# Fitting an antibody to an acyl carrier protein

Polar groups give up water when a protein covers them, so a binder must offer replacement partners. This site on a Nonomuraea acyl carrier protein posed that problem with an acidic loop beside helices of mixed charged and hydrophobic character.

Target sequence: MRDADPADVDRHVTDIWNTVLAVGPGEADATFGELGGTALAALRMAAQIEDRLGVAIAPVTLLHDGTLGALLGRVRAEHAGRCGP

Starting antibody Fv: VH: EVQLQQSGAELVRAGSSVKMSCKASGYTFTDYNINWVKQRPGQGLEWIGYINPDKLRIKYNEKFKGKTTLTVDKSSSTAYMQLRSLTSEDSAVYFCARDGYVGTLAYIAYWGQGTTLTVSS VL: DIQMTQTTSSLSASLGDRVTISCRASQDVGGFLNWYQQKPDGTVKLLIYYANKLHSGVPSRFSGSGSGTDYSLTISNLEQEDIATYFCQQRYEPPITFGGGTKLEIK

This is the structural model for those sequences.
């Protein structure tokens, strides 16, 4: 069962972001592109998000050069739609 | 033991530039971002930006991008902020503040004492 | 930009009271919400990070709560040293933004 509360969603997405993009502590608030994100990184992130949370995120949305916060908002919205009231 | 010692008050003429400093001690300077924050009299806090002293990556609040330049001197563990084309709107207290981290969380943790800038016509 | 709103600009309370200070974000900030104390002399200190985590050295009478867009700082058993202005601050996405502050005075 991948029915996690919002805090667990944020924790998993943040872990995936930091790991795939090799984010160091001093790179807070950087965008996907500023962290050297590639199409391959986008594919890996999307796959890990689906594996951990059951949420499908199109890799192209990651290539829009957004922040971790933008990704968190999108994944939370998709995850909430899966769990319902 | 983490300390950020800021340079003294400045009185400068409109149209000129000023460069203020923030000397860090009690930790490894290159491990943490240095933020700069503006506070006008009787008003709230406004984030200017930060600099990563190791990678020299700078993130600016768009509002300040043409006004400010952030730099560091690693050998003296000192961060600098330069403000140019000064107007009365730049009169404020300016803080430097170091990030802290717990796991993957980043937050502004330690603050300097502030530098007061007064811009005269 | 994410706007942070503290609708109460000042509060008066008595020693020993429980005080709650509110903060609202213009969008969900995922708990990436911090609280700062600015003493009358201008000194700024971190109190709470990630909505409800107490920073090292901060007295346990301070606590944070909330999620989504609505957050609160609670000070129990109010003490004289708690005279200060309190700011919330989000770090969900740049630019980092602060609430307008709530000035706490003791009667």
């Amino acid at each position: 069962m991948r029915d996690a509360d919002p805090a667990d969603v944020d924790r998993h997405v943040t872990d995936i972001w930091n790991t795939v993009l090799a984010v160091g502590p001093g790179e807070a608030d950087a965008t996907f592109g500023e962290l050297g994100g590639t199409a391959l990184a986008a594919l890996r992130m999307a796959a890990q998000i689906e594996d951990r949370l059951g949420v499908a995120i199109a890799p192209v949305t990651l290539l829009h050069d957004g922040t971790l916060g933008a990704l968190l908002g999108r994944v939370r919205a998709e995850h909430a739609g899966r769990c319902g009231p | 033991e983490v300390q950020l010692q800021q340079s003294g008050a400045e009185l400068v003429r409109a149209g000129s530039s000023v460069k203020m400093s923030c000397k860090a001690s009690g930790y490894t300077f290159t491990d943490y971002n240095i933020n700069w924050v503006k506070q006008r009299p009787g008003q709230g806090l406004e984030w200017i930006g930060y600099i990563n002293p190791d990678k020299l990556r700078i993130k600016y609040n768009e509002k300040f991008k043409g006004k400010t330049t952030l730099t560091v001197d690693k050998s003296s563990s000192t961060a600098y902020m330069q403000l140019r084309s000064l107007t009365s709107e730049d009169s404020a207290v300016y803080f430097c503040a170091r990030d802290g981290y717990v796991g993957t969380l980043a937050y502004i943790a330690y603050w300097g004492q502030g530098t007061t800038l007064t811009v005269s016509s | 930009d994410i706007q942070m709103t503290q609708t109460t600009s000042s509060l008066s309370a008595s020693l020993g009271d429980r005080v709650t200070i509110s903060c609202r974000a213009s969008q969900d900030v995922g708990g990436f919400l911090n609280w700062y104390q600015q003493k009358p002399d201008g000194t700024v200190k971190l109190l709470i990070y990630y909505a409800n985590k107490l920073h090292s050295g901060v007295p346990s009478r301070f606590s944070g709560s909330g999620s989504g867009t609505d957050y609160s700082l609670t000070i129990s058993n109010l003490e004289q040293e708690d005279i200060a202005t309190y700011f919330c601050q989000q770090r969900y996405e740049p630019p980092i933004t602060f609430g307008g502050g709530t000035k706490l005075e003791i009667k």

H: and L: mark the antibody's heavy and light chains, each numbered sequentially, and unprefixed residues belong to the target. All structures and outcomes came from computed predictions, with no affinity measured. Each step mutated the running best, initially the starting Fv, which could not be reliably placed on the target.

## Step 1: H:Y50N/L:P94T

This pair was expected to enhance affinity and became the running best. A defined complex emerged, with H:N50 in CDR-H2 hydrogen bonding to D29 and L:T94 in CDR-L3 resting against it. Small polar side chains plausibly suited this carboxylate, though neither mutation was tested alone.

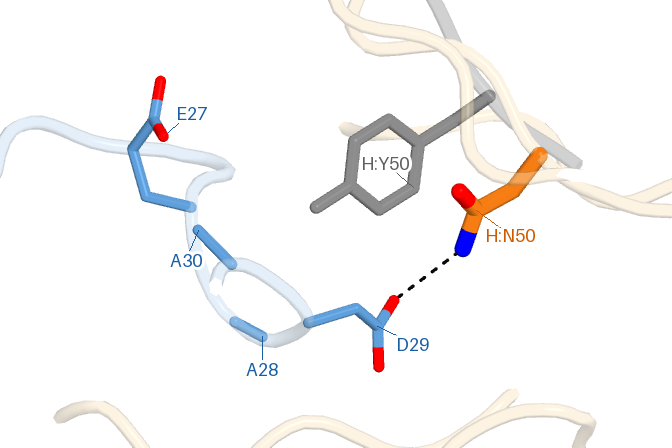
H:Y50N near E27, A28, D29 and A30, with the old side chain gray, the new one orange and target residues blue. Only one of the repeated predictions is pictured each time, with dashes for its possible hydrogen bonds; the text follows the consensus of the predictions, so the two can differ.

## Step 2: H:K55Y/H:T104S

A large reduction in affinity was expected. H:K55 had grazed E27, and H:T104 in CDR-H3 had leaned on T14, but the variant had no dependable placement. Losing a positive charge or threonine's methyl group may have contributed.

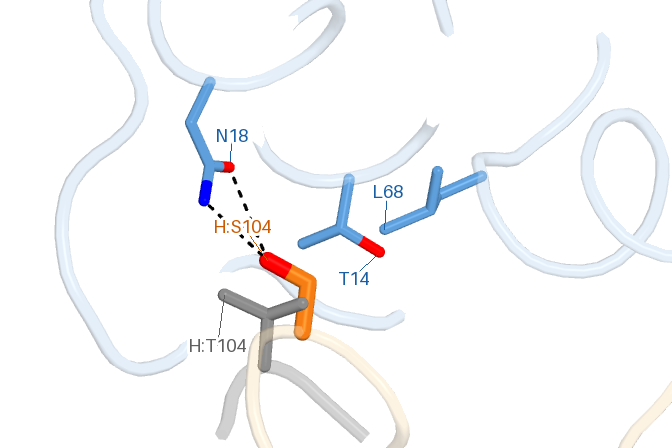
H:T104S beside T14, N18 and L68.

## Step 3: H:N52Y/H:R57Y

These CDR-H2 tyrosines were expected to reduce affinity, and the pose became uncertain. H:N52 had hydrogen bonded to the G26 backbone, while H:R57 had formed a salt bridge with E27 and touched A30 and E34. Tyrosine could not supply that charge pairing.

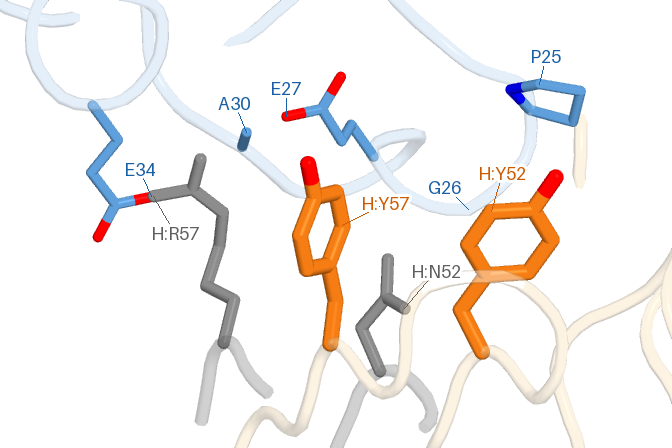
H:N52Y/H:R57Y with P25, G26, E27, A30 and E34.

## Step 4: H:N33D/L:R91Y

Affinity was expected to fall sharply. H:N33 in CDR-H1 had hydrogen bonded to the G26 backbone, and L:R91 had formed a salt bridge with D29. No convincing pose remained, perhaps because adding an acid and removing a base both disfavored the acidic loop.

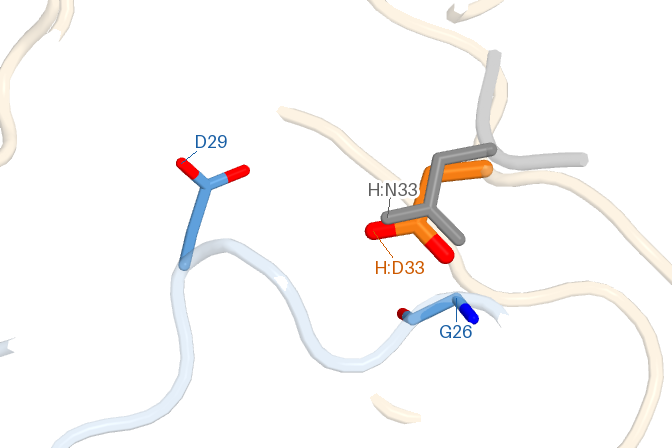
H:N33D near G26 and D29, overlaid on the earlier pose.

## Step 5: H:N33S/H:K59H

Expected affinity hardly changed, so the running best stayed. Serine preserved the G26 backbone hydrogen bond. H:H59 replaced lysine's E34 salt bridge with hydrogen bonds to E34 and the D29 backbone, suggesting that other polar partners could serve here.

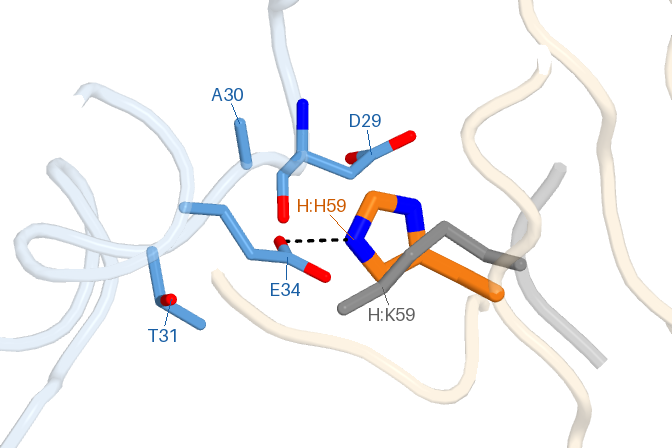
H:K59H among D29, A30, T31 and E34.

## Step 6: L:G30S/L:G31L

These CDR-L1 mutations were expected to leave affinity about the same and were not kept. L:S30 hydrogen bonded to D10 and R76, where glycine had only brushed R76. L:L31, like its predecessor, found no lasting partner. Extra hydrogen bonds may merely have replaced those to water.

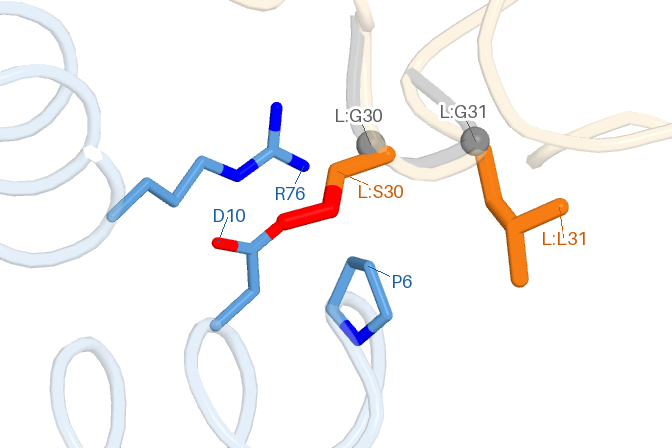
L:G30S/L:G31L near P6, D10 and R76, with the old binder overlaid on the new pose.

## Step 7: L:G30P/L:R91T

The pair was expected to reduce affinity greatly, leaving no trustworthy pose. Threonine could not reproduce the L:R91 salt bridge to D29, a loss shared with step 4. Proline may also have strained the loop beside R76.

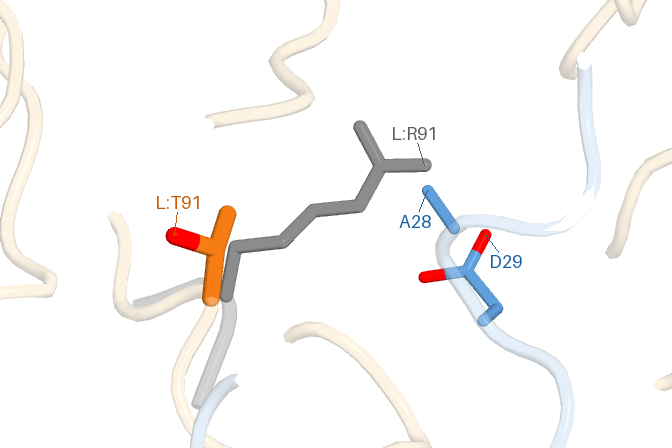
L:R91T near A28 and D29, overlaid on the earlier pose.

## Step 8: H:Y101R/H:A106R

No appreciable affinity change was expected from these CDR-H3 arginines, and neither was retained. H:R101 lost tyrosine's faint G26 contact, while H:R106 met A28 more fully than alanine had. Neither formed a salt bridge, suggesting that positive charge needed proper placement.

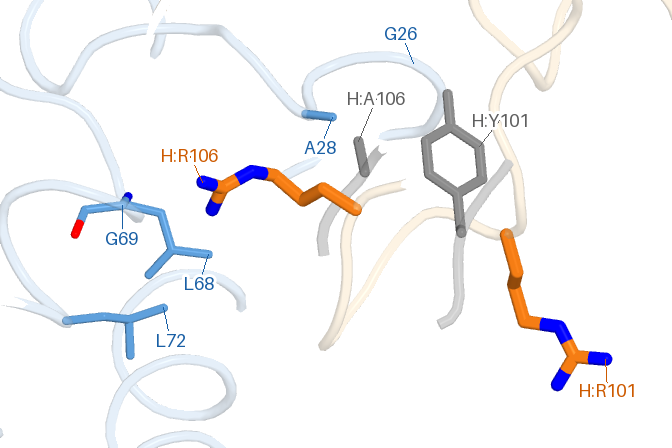
H:Y101R/H:A106R with G26, A28, L68, G69 and L72.

## Step 9: H:Y32L/L:G31Y

This combination was expected to enhance affinity and became the running best. Neither old residue had held a persistent contact; now H:L32 brushed P25 and L:Y31 lay against A7. Elsewhere, H:T104 gained a hydrogen bond to N18 and L:Y92 reached L72, although H:R57 lost its E27 salt bridge. Broader surface coverage may have explained the gain.

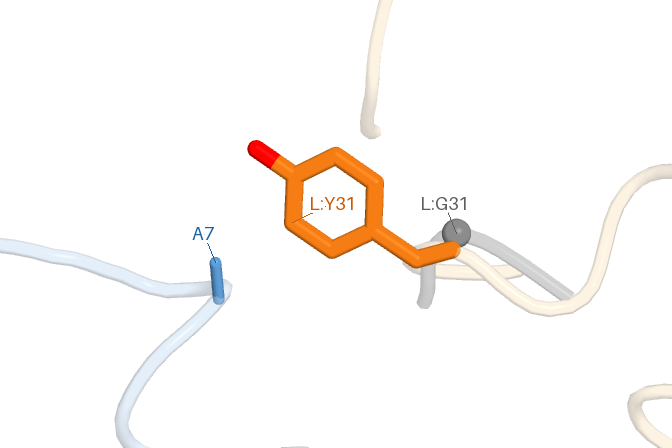
L:G31Y beside A7, with the old binder overlaid on the new pose.

## Step 10: H:N52Y/L:T94L

Expected affinity held roughly level, and the running best stood. H:Y52 traded the G26 backbone hydrogen bond for contact with G26 and E27, while leucine touched D29 as threonine had. Tolerance of this tyrosine pointed toward H:R57Y as the problem in step 3, although the backgrounds differed.

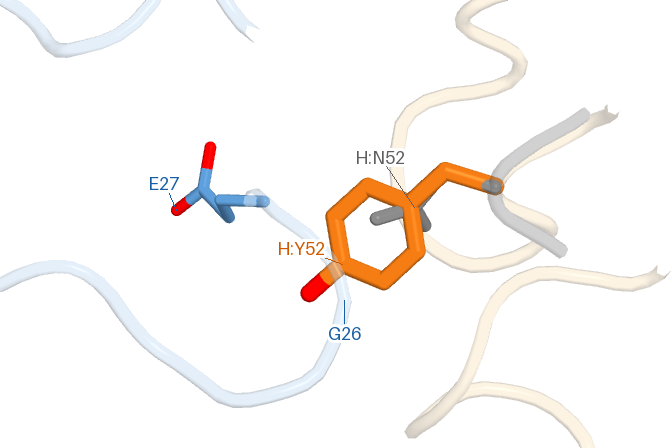
H:N52Y beside G26 and E27.

## Step 11: H:R57D/L:Y31F

These mutations were expected to reduce affinity. H:R57 had touched A30 and engaged E34 through a salt bridge and a backbone hydrogen bond; aspartate kept none of this. Because L:F31 still contacted A7, charge reversal seemed the likelier cause.

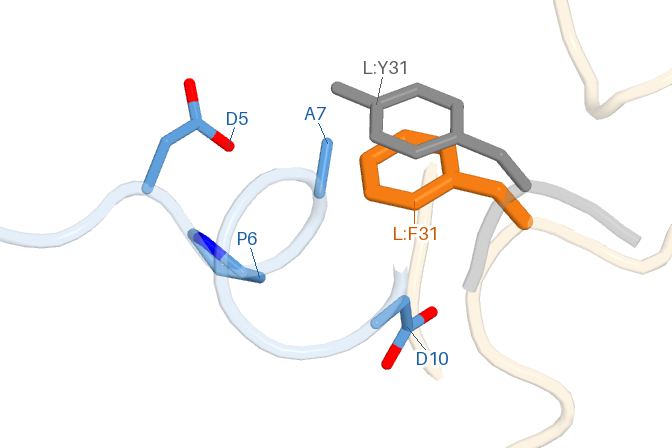
L:Y31F with D5, P6, A7 and D10.

## Step 12: H:T104N/L:R91K

Lower affinity was expected here. H:N104 still hydrogen bonded to N18, through backbone, but lost threonine's close packing. L:K91 failed to maintain the D29 salt bridge, and neighboring CDR-L3 contacts with D29 and G69 disappeared. Arginine's reach and geometry may have mattered beyond its charge.

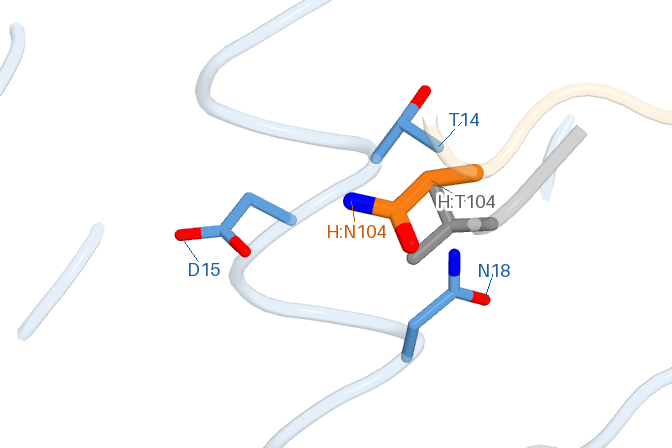
H:T104N near T14, D15 and N18.

## Step 13: H:N52Y/L:Y92F

Affinity was expected to remain similar, so neither mutation was carried forward. H:Y52 again exchanged its predecessor's hydrogen bond for packing against G26. L:F92 lost tyrosine's hydrogen bonds to the G69 and G73 backbone but covered G69, L72 and R76. The ring apparently mattered more than the hydroxyl, though a regained H:R57 salt bridge to E27 may have compensated.

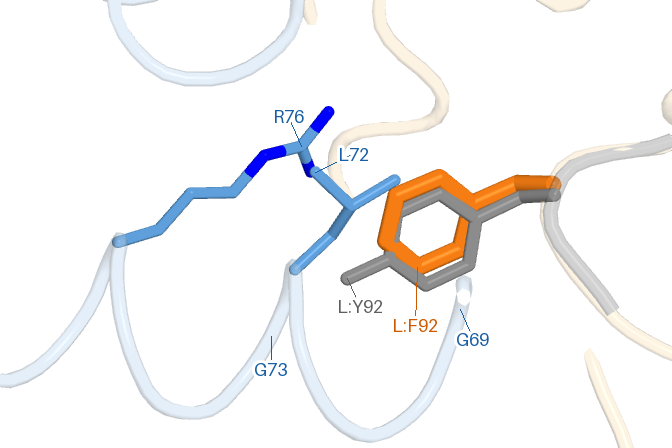
L:Y92F against G69, L72, G73 and R76.

## Step 14: H:G103R/H:L105P

This pair was expected to enhance affinity greatly and became the running best. Both CDR-H3 positions had lacked stable contacts. H:R103 now lay along N18 and hydrogen bonded to the N18 and V23 backbone, a natural role for arginine's donor groups. H:P105 only skimmed T14 but may have stiffened the loop.

Elsewhere, H:R57 exchanged its polar bonds with E34 for a G26 backbone hydrogen bond, and L:Y31 reached D10. Neither mutation could take sole credit.

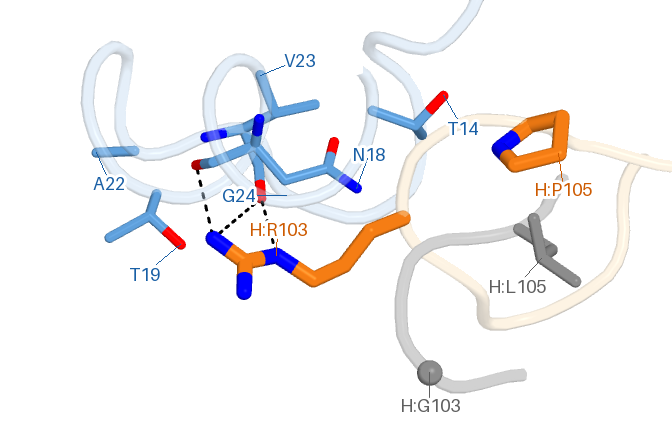
H:G103R/H:L105P with T14, N18, T19, A22, V23 and G24, the old binder overlaid on the new pose.

## Step 15: H:R103D/H:T104G

A steep drop in affinity was expected. Both replacements only grazed N18, losing the hydrogen bonds to N18 and V23. Aspartate could not donate to backbone carbonyls as arginine could, and glycine may have loosened the loop.

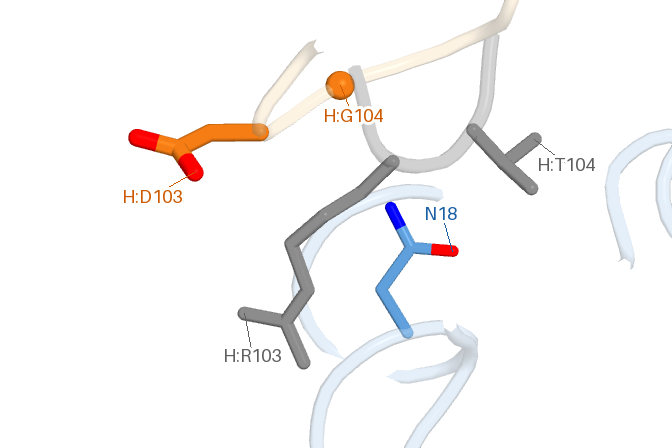
H:R103D/H:T104G near N18, with the old binder overlaid on the new pose.

## Step 16: H:L32Y/H:A106I

These mutations were expected to reduce affinity substantially. H:L32 had rested on P25 and H:A106 had brushed A28, but neither replacement held a contact. The H:K55 salt bridge to E27 and the H:R57 hydrogen bond to G26 also vanished. Bulk alone was a poor explanation, since H:R106 had been tolerated earlier.

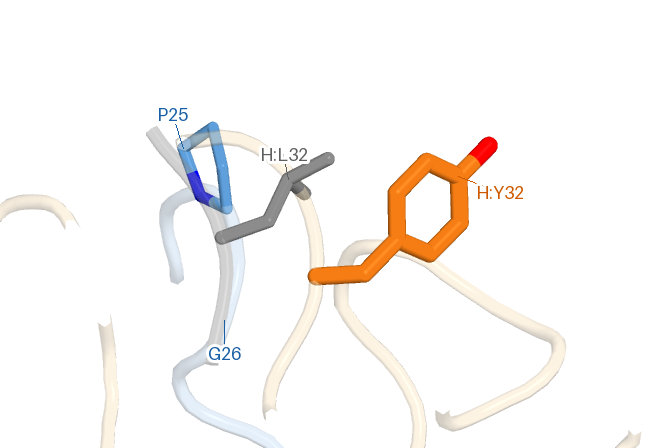
H:L32Y beside P25 and G26.

## Step 17: L:D28G/L:Y31Q

Expected affinity declined with this CDR-L1 pair. Glycine kept a backbone hydrogen bond to R76 but surrendered the L:D28 salt bridge, while glutamine lost tyrosine's contacts with D10 and R11. L:F32 also left L68. These losses apparently outweighed removing an acid from near D10.

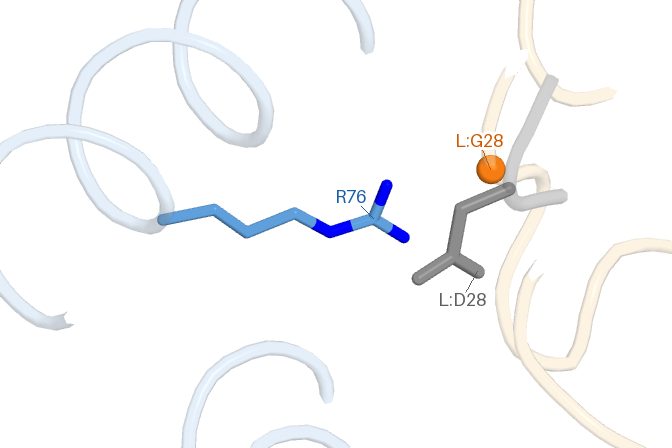
L:D28G beside R76.

## Step 18: H:N52H/H:P105S

This pair was expected to reduce affinity markedly. H:H52 lost the G26 hydrogen bond, and H:S105 grazed L68 instead of T14. The H:L32 contact with P25 and the H:T104 hydrogen bond to N18 disappeared, despite new bonds elsewhere. Since H:Y52 had been tolerated without its hydrogen bond, losing proline's rigidity was a plausible but unisolated cause.

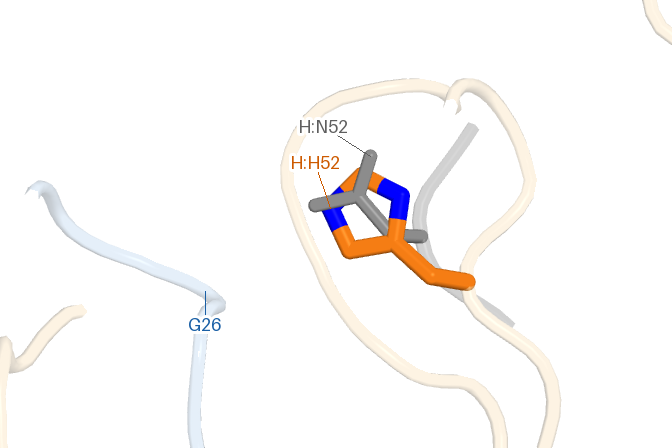
H:N52H beside G26.

## What the predictions favored

The best design came from step 14 and carried H:Y32L/H:Y50N/H:G103R/H:L105P/L:G31Y/L:P94T. It had a confidently modelled interface and was expected to enhance affinity greatly over the start.

Final antibody Fv: VH: EVQLQQSGAELVRAGSSVKMSCKASGYTFTDLNINWVKQRPGQGLEWIGNINPDKLRIKYNEKFKGKTTLTVDKSSSTAYMQLRSLTSEDSAVYFCARDGYVRTPAYIAYWGQGTTLTVSS VL: DIQMTQTTSSLSASLGDRVTISCRASQDVGYFLNWYQQKPDGTVKLLIYYANKLHSGVPSRFSGSGSGTDYSLTISNLEQEDIATYFCQQRYETPITFGGGTKLEIK

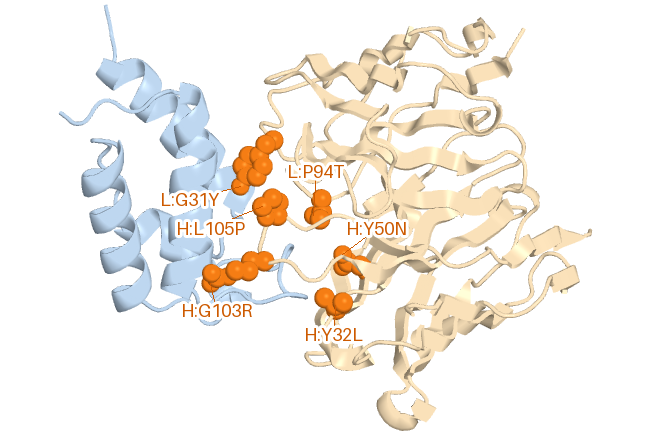
The final complex, with the target pale blue, the binder pale orange and side chains differing from the start as orange spheres.

Along the acidic loop, the predictions favored precisely placed donors and positive charges: L:R91 and H:N50 at D29, H:K55 at E27, H:R57 at the G26 backbone and H:K59 at E34. Leucine at H:32 suited P25. In CDR-H3, they favored H:R103 reaching the N18 and V23 backbone, followed by H:T104 and H:P105. On the helices, they favored aromatic rings at L:Y31, L:F32 and L:Y92, with L:D28 pairing with R76.

Variants fared poorly when they introduced aspartate at H:33, H:57 or H:103, or replaced L:R91, even with lysine. Because mutations always came in pairs, these preferences remained inferences, but together they favored matching each charge and backbone group with a well-positioned partner.